# Mutating an antibody Fv against a DUF503 protein

The target is a DUF503 domain-containing protein from Desulfuromonadales.

Target sequence: MVVGVLRLDIRLYDTQSLKQKRSQVNKITARLRSRYPVSVAEVGCQDLLQRAVIGLSMTAGSESQLESVFHKVESEIESCGFAELLDTDVEFLHYGEDFS

Starting Fv, numbered sequentially along each chain: VH: QVQLVESGGGVVQPGRSLRLSCAASGFTIKYNQVHWVRQAPGKGLEWVALILPFGEKQYYADSVKGRFTISRDNSKNTVYLQVNTLRAEDTALYYCARLRVHGSQFSGLQSDYWGQGTLVTVSS VL: QSVLTQPPSVSAAPGQMVTISCSGSSSNIDLEYVSWYQHLPGTAPKLLIYDAKKRPSGIPDRFSGSKSGTSVTLGITGLQTGDEADYYCGTREFEDTVLVFGGGTKLTVL

All structures and binding effects described here come from a prediction model, and none from a laboratory test.

## The heavy-chain loops and the target's sheet

Problem: Round 1 combines heavy-chain F54W, R98Y and S107D with light-chain E95T. How does the variant fare?

Solution: It ranks worse than the starting design, and the model cannot place it reliably. Heavy-chain F54 lay against the target's helix at E67, F70, H71 and E74, where tryptophan may be too bulky. Heavy-chain S107 hydrogen-bonded to target E91, which aspartate could repel. Neither suspicion is tested separately.

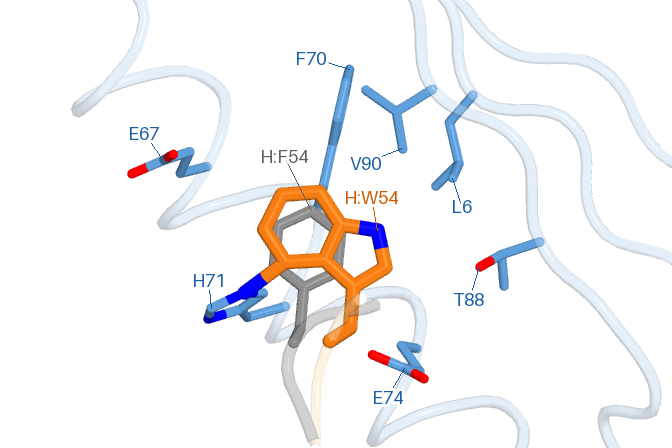
Heavy-chain F54W near target F70, H71 and V90, with the old side chain gray, the new one orange and target residues blue. Throughout, dashed lines are the polar contacts of just the one model drawn; the text goes by what most predictions agree on, which may be fewer bonds.

Problem: Round 2 tries heavy-chain S104T in CDR-H3. What does an extra methyl group do?

Solution: Predicted affinity is about the same. Serine grazed target D89 and threonine grazes R7, so neither engages the sheet much.

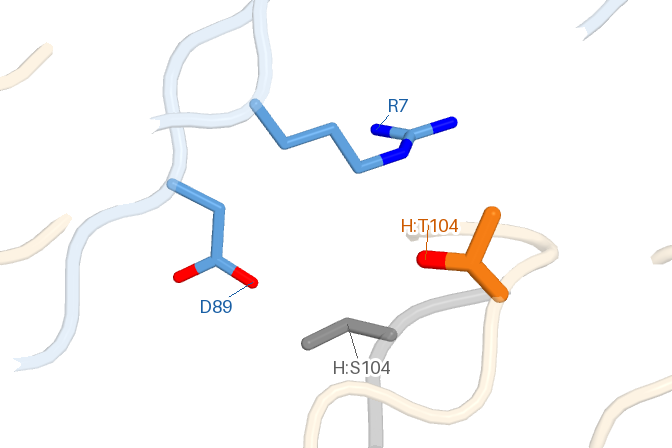
Heavy-chain S104T with target R7 and D89.

Problem: What happens when round 3 removes that side chain with heavy-chain S104G?

Solution: The rank again holds level. Glycine makes no lasting target contact, suggesting that this side chain contributes little. The starting design remains the current lead.

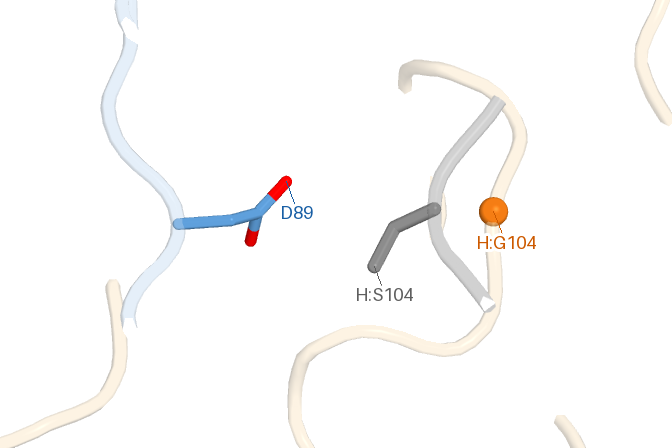
Heavy-chain S104G with target D89.

Problem: Round 4 makes heavy-chain Y31R, P53T and G108N, plus light-chain F94Y. Where does it rank?

Solution: It ranks far worse, with no dependable pose. Heavy-chain Y31 touched target E67 and F92, P53 rested on T88, and light-chain F94 lay against R51. Disturbed packing or loop shape could be responsible.

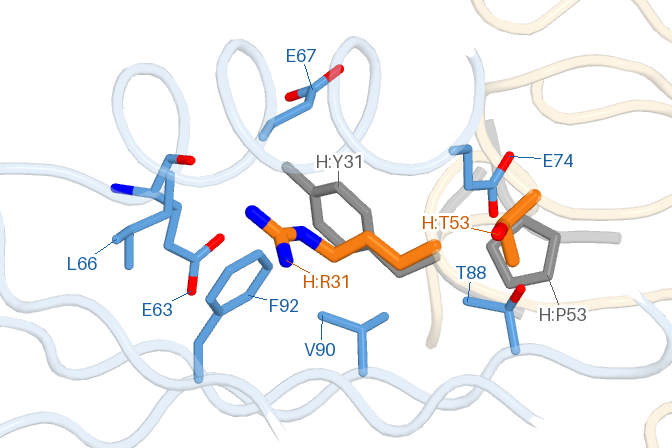
Heavy-chain Y31R and P53T, laid onto the earlier pose, near target E67, T88 and F92.

Problem: Round 5 replaces aromatic rings through heavy-chain Y59E and F106V. What follows?

Solution: By the model, binding is far less likely, and the pose is uncertain. Heavy-chain Y59 hydrogen-bonded to target E84 and the L85 backbone, so glutamate would put acid beside acid. Valine probably also covers less of target V5, R7 and E91 than F106 did.

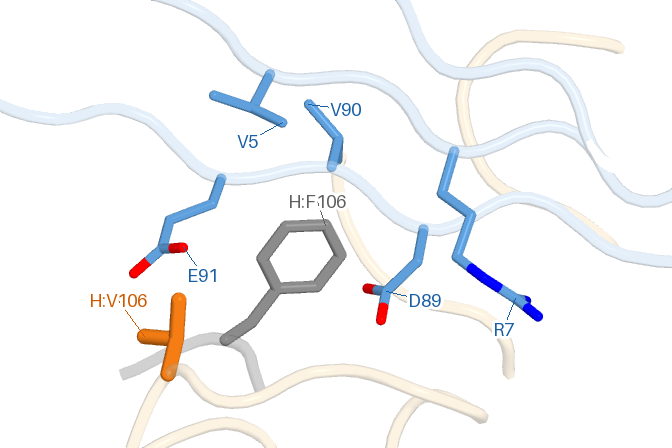
Heavy-chain F106V, laid onto the earlier pose, near target V5, R7 and E91.

## Both chains around target L86 and D87

Problem: Round 6 brings heavy-chain L52F and L99K with light-chain L31M and T97S. How do they compare?

Solution: The variant outperforms in silico and becomes the current lead, carrying all four forward. Heavy-chain F52 extends leucine's packing on target L85 and D87 to L86 and T88. Heavy-chain K99 forms salt bridges with target D87 and D89, despite nearby R7, where leucine made no steady contact.

Light-chain M31 gains a backbone hydrogen bond to target R51, and S97 trades packing on L86 for a hydrogen bond to R11. Broader packing and matched charges plausibly share the credit.

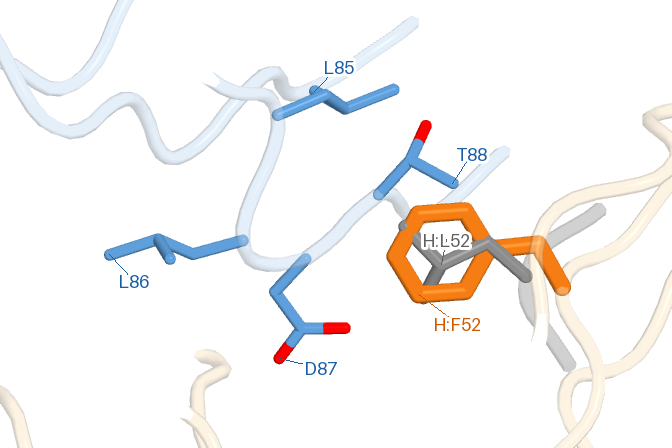
Heavy-chain L52F with target L85, L86, D87 and T88.

Problem: What comes of heavy-chain Q33T, G55Q and G108N with light-chain S97E in round 7?

Solution: Predicted affinity is far lower, and no trustworthy pose emerges. Heavy-chain Q33 hydrogen-bonded to target D87, which threonine may be too short to reach. Light-chain S97 bonded to target R11, and larger residues there or at either glycine could crowd the interface.

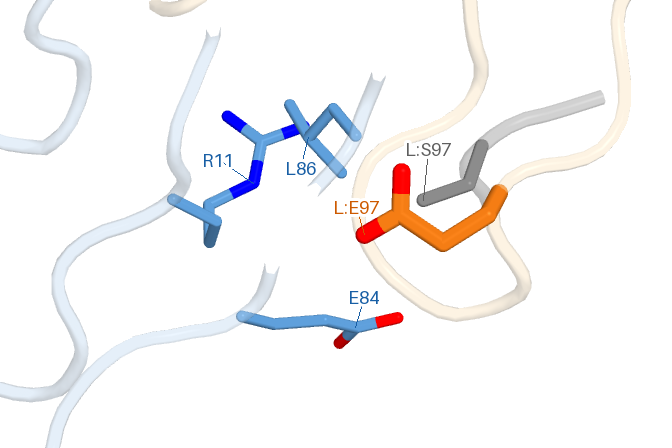
Light-chain S97E near target R11, E84 and L86.

Problem: Round 8 tests light-chain R92F alone. How does a ring compare with arginine in CDR-L3?

Solution: It ranks far worse, and its placement is unreliable. Arginine formed a salt bridge with target D9 and packed on L86. Phenylalanine offers neither charge nor side-chain hydrogen bonds, probably a poor match near target D9 and D87.

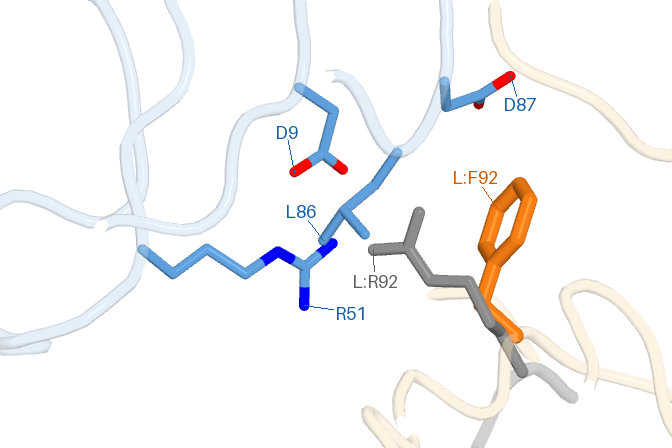
Light-chain R92F near target D9, R51, L86 and D87.

Problem: Round 9 pairs heavy-chain F52H with light-chain F94D. What is the effect of making both polar?

Solution: The pair underperforms in silico. Histidine hydrogen-bonds to the target's L86 backbone but gives up packing on L85 and L86. Light-chain F94 covered target R11, Q50, R51 and L86, whereas aspartate only skims the arginines. Surface coverage seems to count for more here than opposite charge.

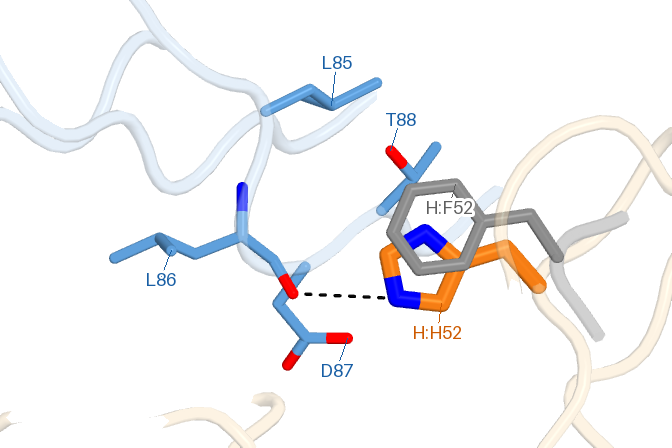
Heavy-chain F52H with target L85, L86, D87 and T88.

## The target's helix and neighboring strand

Problem: Round 10 introduces heavy-chain G55S in CDR-H2. What does the model make of it?

Solution: Predicted affinity is higher, and S55 joins the current lead. Glycine only brushed target H71 and E74, while serine hydrogen-bonds to E74 through both side chain and backbone. This likely outweighs contacts lost elsewhere, including heavy-chain F106's packing on target R7 and D89.

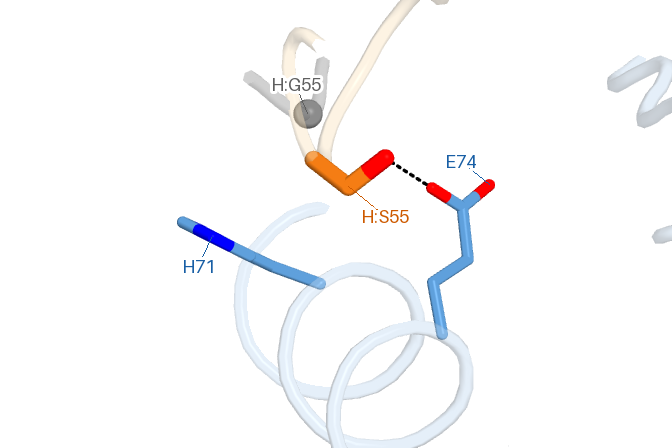
Heavy-chain G55S with target H71 and E74.

Problem: How do heavy-chain F52I, F54Y and Y59F with light-chain R92Q perform in round 11?

Solution: They underperform badly in silico, leaving the pose unresolved. Heavy-chain position 52 loses its ring over target L85 through T88, and Y59 loses the hydroxyl suited to bonding with the L85 backbone. Light-chain position 92 loses the charge that paired with target D9. Any of these, or the hydroxyl added at heavy-chain 54, could contribute.

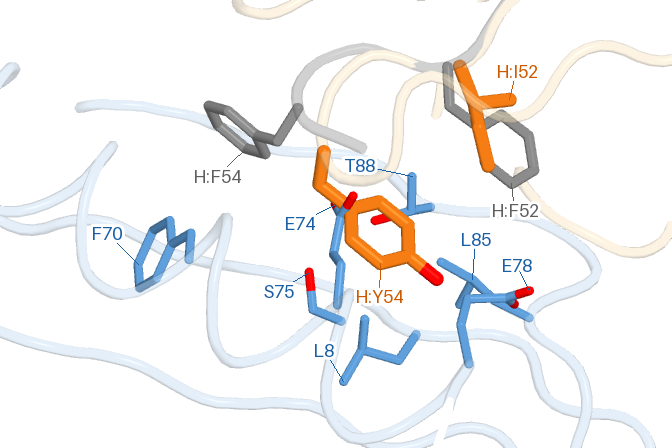
Heavy-chain F54Y and F52I, laid onto the earlier pose, near target F70, E74, L85 and T88.

Problem: Round 12 reverses a charge with heavy-chain K99D. What results?

Solution: The model finds binding far less likely and settles on no clear pose. Lysine paired with target D87 and D89. Aspartate would repel both, which apparently outweighs any attraction to target R7.

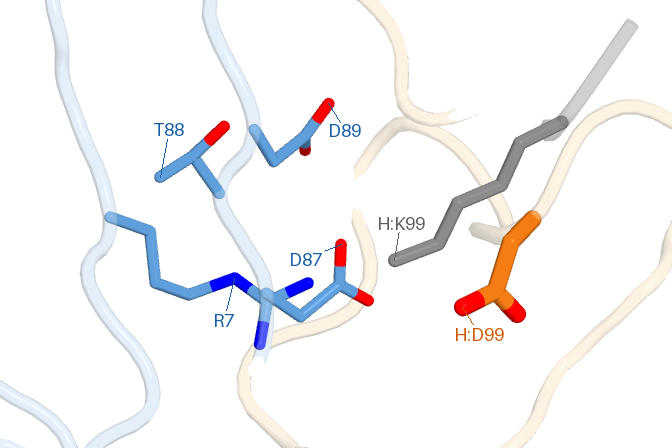
Heavy-chain K99D near target R7, D87 and D89.

Problem: Round 13 couples heavy-chain F54L with light-chain E32Y. How does this pair rank?

Solution: It ranks better, and both mutations enter the current lead. Leucine keeps the packing on target E67, F70 and V90 while releasing H71 and E74. Tyrosine replaces a salt bridge to target R51 with packing against it, and hydrogen-bonds to D9.

Light-chain R92 meanwhile leaves target D9 and its like-charged neighbor R51, so that particular salt bridge appears dispensable. Neither mutation's share is isolated.

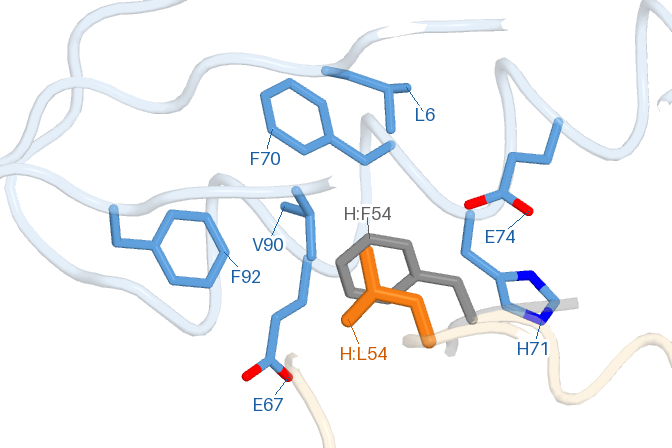
Heavy-chain F54L with target E67, F70, H71 and V90.

Problem: Round 14 makes heavy-chain L54R, S55G, V101N and G103R. What is the outcome?

Solution: Predicted affinity falls sharply. Heavy-chain R54 touches only target H71, abandoning F70 and V90, and G55 gives up the bond to E74. Heavy-chain N101 now packs on target D87 and D89, and R103 forms a salt bridge with E91, but these seem not to make up for the weaker helix contact.

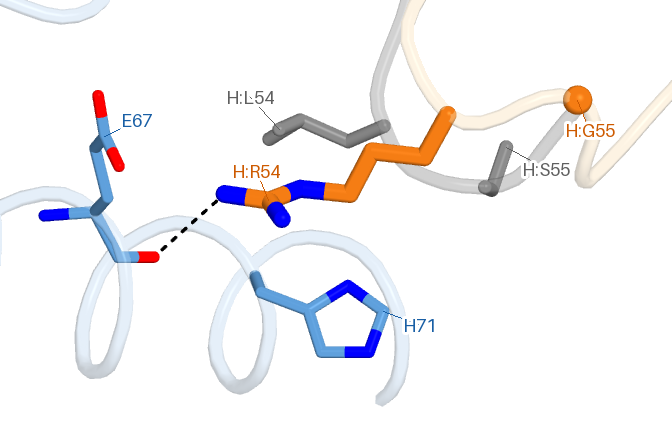
Heavy-chain L54R and S55G, with the old binder laid onto the new pose, near target E67 and H71.

## CDR-H1, CDR-H3 and the target's R51 region

Problem: Round 15 changes position 31 in each chain, with heavy-chain Y31S and light-chain M31D. How does it do?

Solution: The variant ranks far worse. Heavy-chain Y31 hydrogen-bonded to target E63 and E67 and packed on V90 and F92, while serine retains only F92. Light-chain M31 lay against target R51, but aspartate makes no steady contact despite its complementary charge. Lost packing on either side may explain the drop.

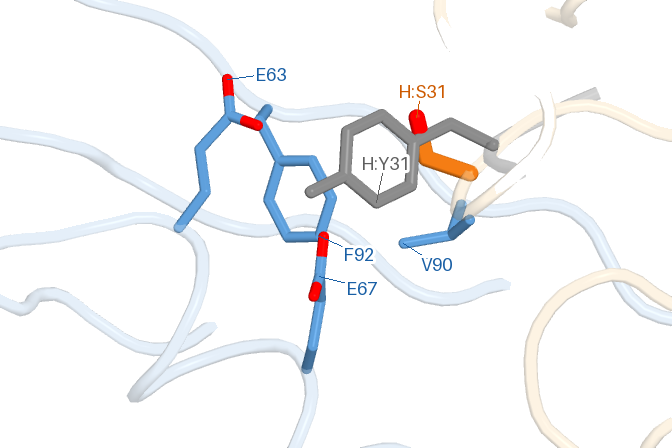
Heavy-chain Y31S with target E63, E67, V90 and F92.

Problem: What do heavy-chain Y31L and F106E do in round 16?

Solution: By the model, binding is about as likely as before, so the current lead stays. Leucine loses the bonds to target E63 and E67 but keeps V90 and F92. Glutamate trades packing on target C45 for a salt bridge with R51, while light-chain Y32 loses its bond to D9. Gains and losses may cancel.

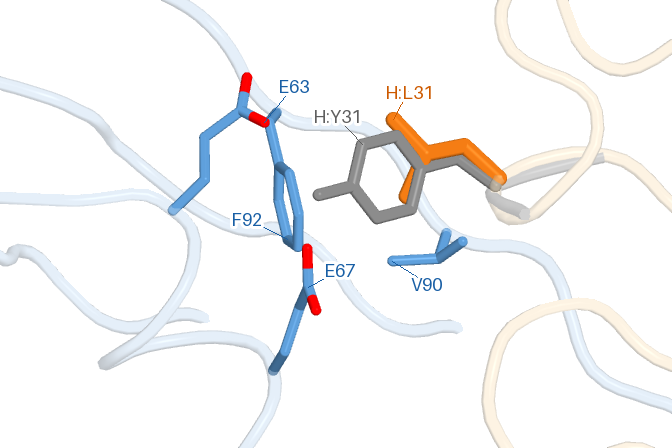
Heavy-chain Y31L with target E63, E67, V90 and F92.

Problem: Round 17 pairs heavy-chain Y31L with heavy-chain H102S. Where does this combination land?

Solution: It outperforms in silico and becomes the current lead. Leucine again packs on target V90 and F92. Serine gives up histidine's hydrogen bond to target E91 and scarcely reaches R7 and D89, so direct contacts do not explain the gain. CDR-H3 may settle differently, since heavy-chain Q105 now bonds to the target's C45 backbone.

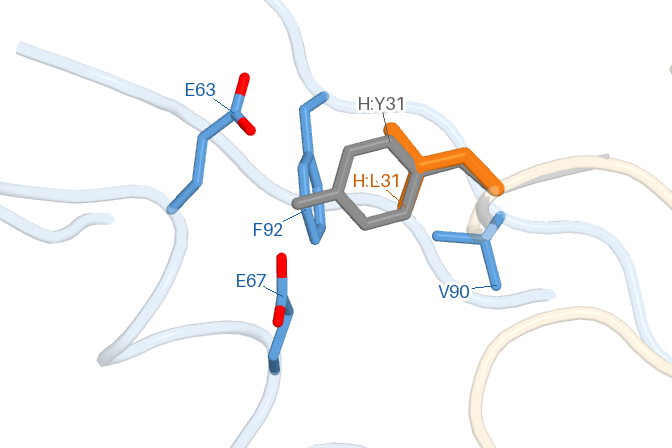
Heavy-chain Y31L near target V90 and F92, with E63 and E67 also drawn.

Problem: Round 18 applies heavy-chain Q105G and S107L. How does the design respond?

Solution: Predicted affinity is far lower. Heavy-chain Q105 packed on target G44 and hydrogen-bonded to C45 and R51, and glycine keeps none of this. Heavy-chain L107 reaches target V53 but loses serine's backbone bond to R7. The polar contacts probably helped hold the loop in place.

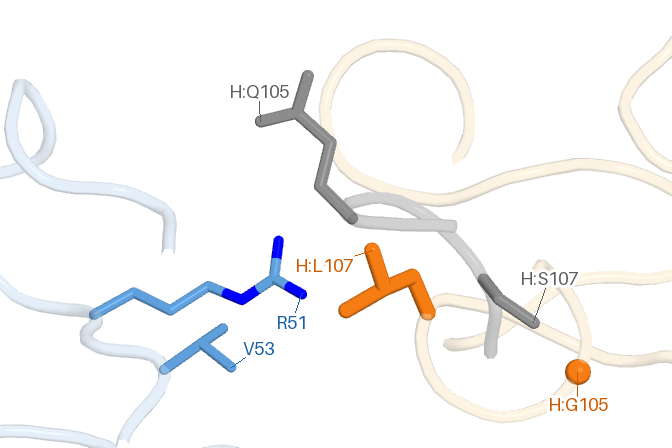
Heavy-chain Q105G and S107L, with the old binder laid onto the new pose, near target R51 and V53.

## The whole interface

The best design comes from round 17 and ranks far better than the start, with a confidently predicted interface. It carries heavy-chain Y31L, L52F, F54L, G55S, L99K and H102S, and light-chain L31M, E32Y and T97S.

Final sequence: VH: QVQLVESGGGVVQPGRSLRLSCAASGFTIKLNQVHWVRQAPGKGLEWVALIFPLSEKQYYADSVKGRFTISRDNSKNTVYLQVNTLRAEDTALYYCARKRVSGSQFSGLQSDYWGQGTLVTVSS VL: QSVLTQPPSVSAAPGQMVTISCSGSSSNIDMYYVSWYQHLPGTAPKLLIYDAKKRPSGIPDRFSGSKSGTSVTLGITGLQTGDEADYYCGTREFEDSVLVFGGGTKLTVL

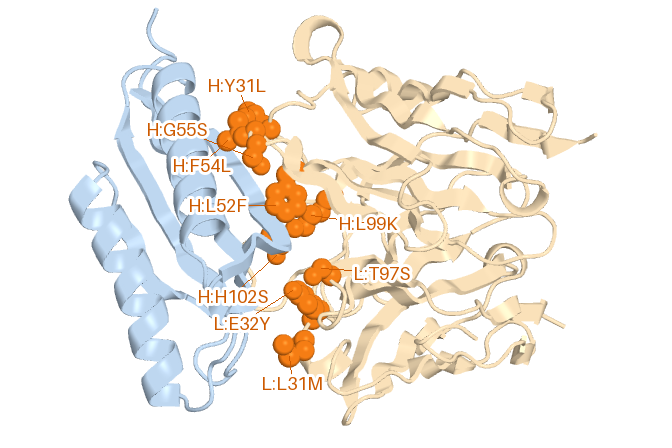
The final complex, with the target pale blue, the binder pale orange and side chains that differ from the start as orange spheres.

Along the target's strand from E84 to D89, the predictions favor phenylalanine at heavy-chain 52 for packing, with heavy-chain Q33 and Y59 supplying hydrogen bonds. They favor positive residues at heavy-chain 99 and light-chain 92 beside target D87, the two positions where single mutations are very costly.

Around target F70, V90 and F92, the model favors hydrophobic side chains, with leucine serving at heavy-chain 31 and 54. Serine at heavy-chain 55, bonding to target E74, gives the only gain traced to one mutation. Near target R11 and R51, the predictions favor packing by light-chain M31, Y32 and F94, supported by polar contacts from heavy-chain Q105 and S107, though this evidence comes from combined mutations.

The predictions argue against an acid facing target D87 and D89, and against trading a well-packed side chain for a small polar or charged one merely because an opposite charge lies nearby.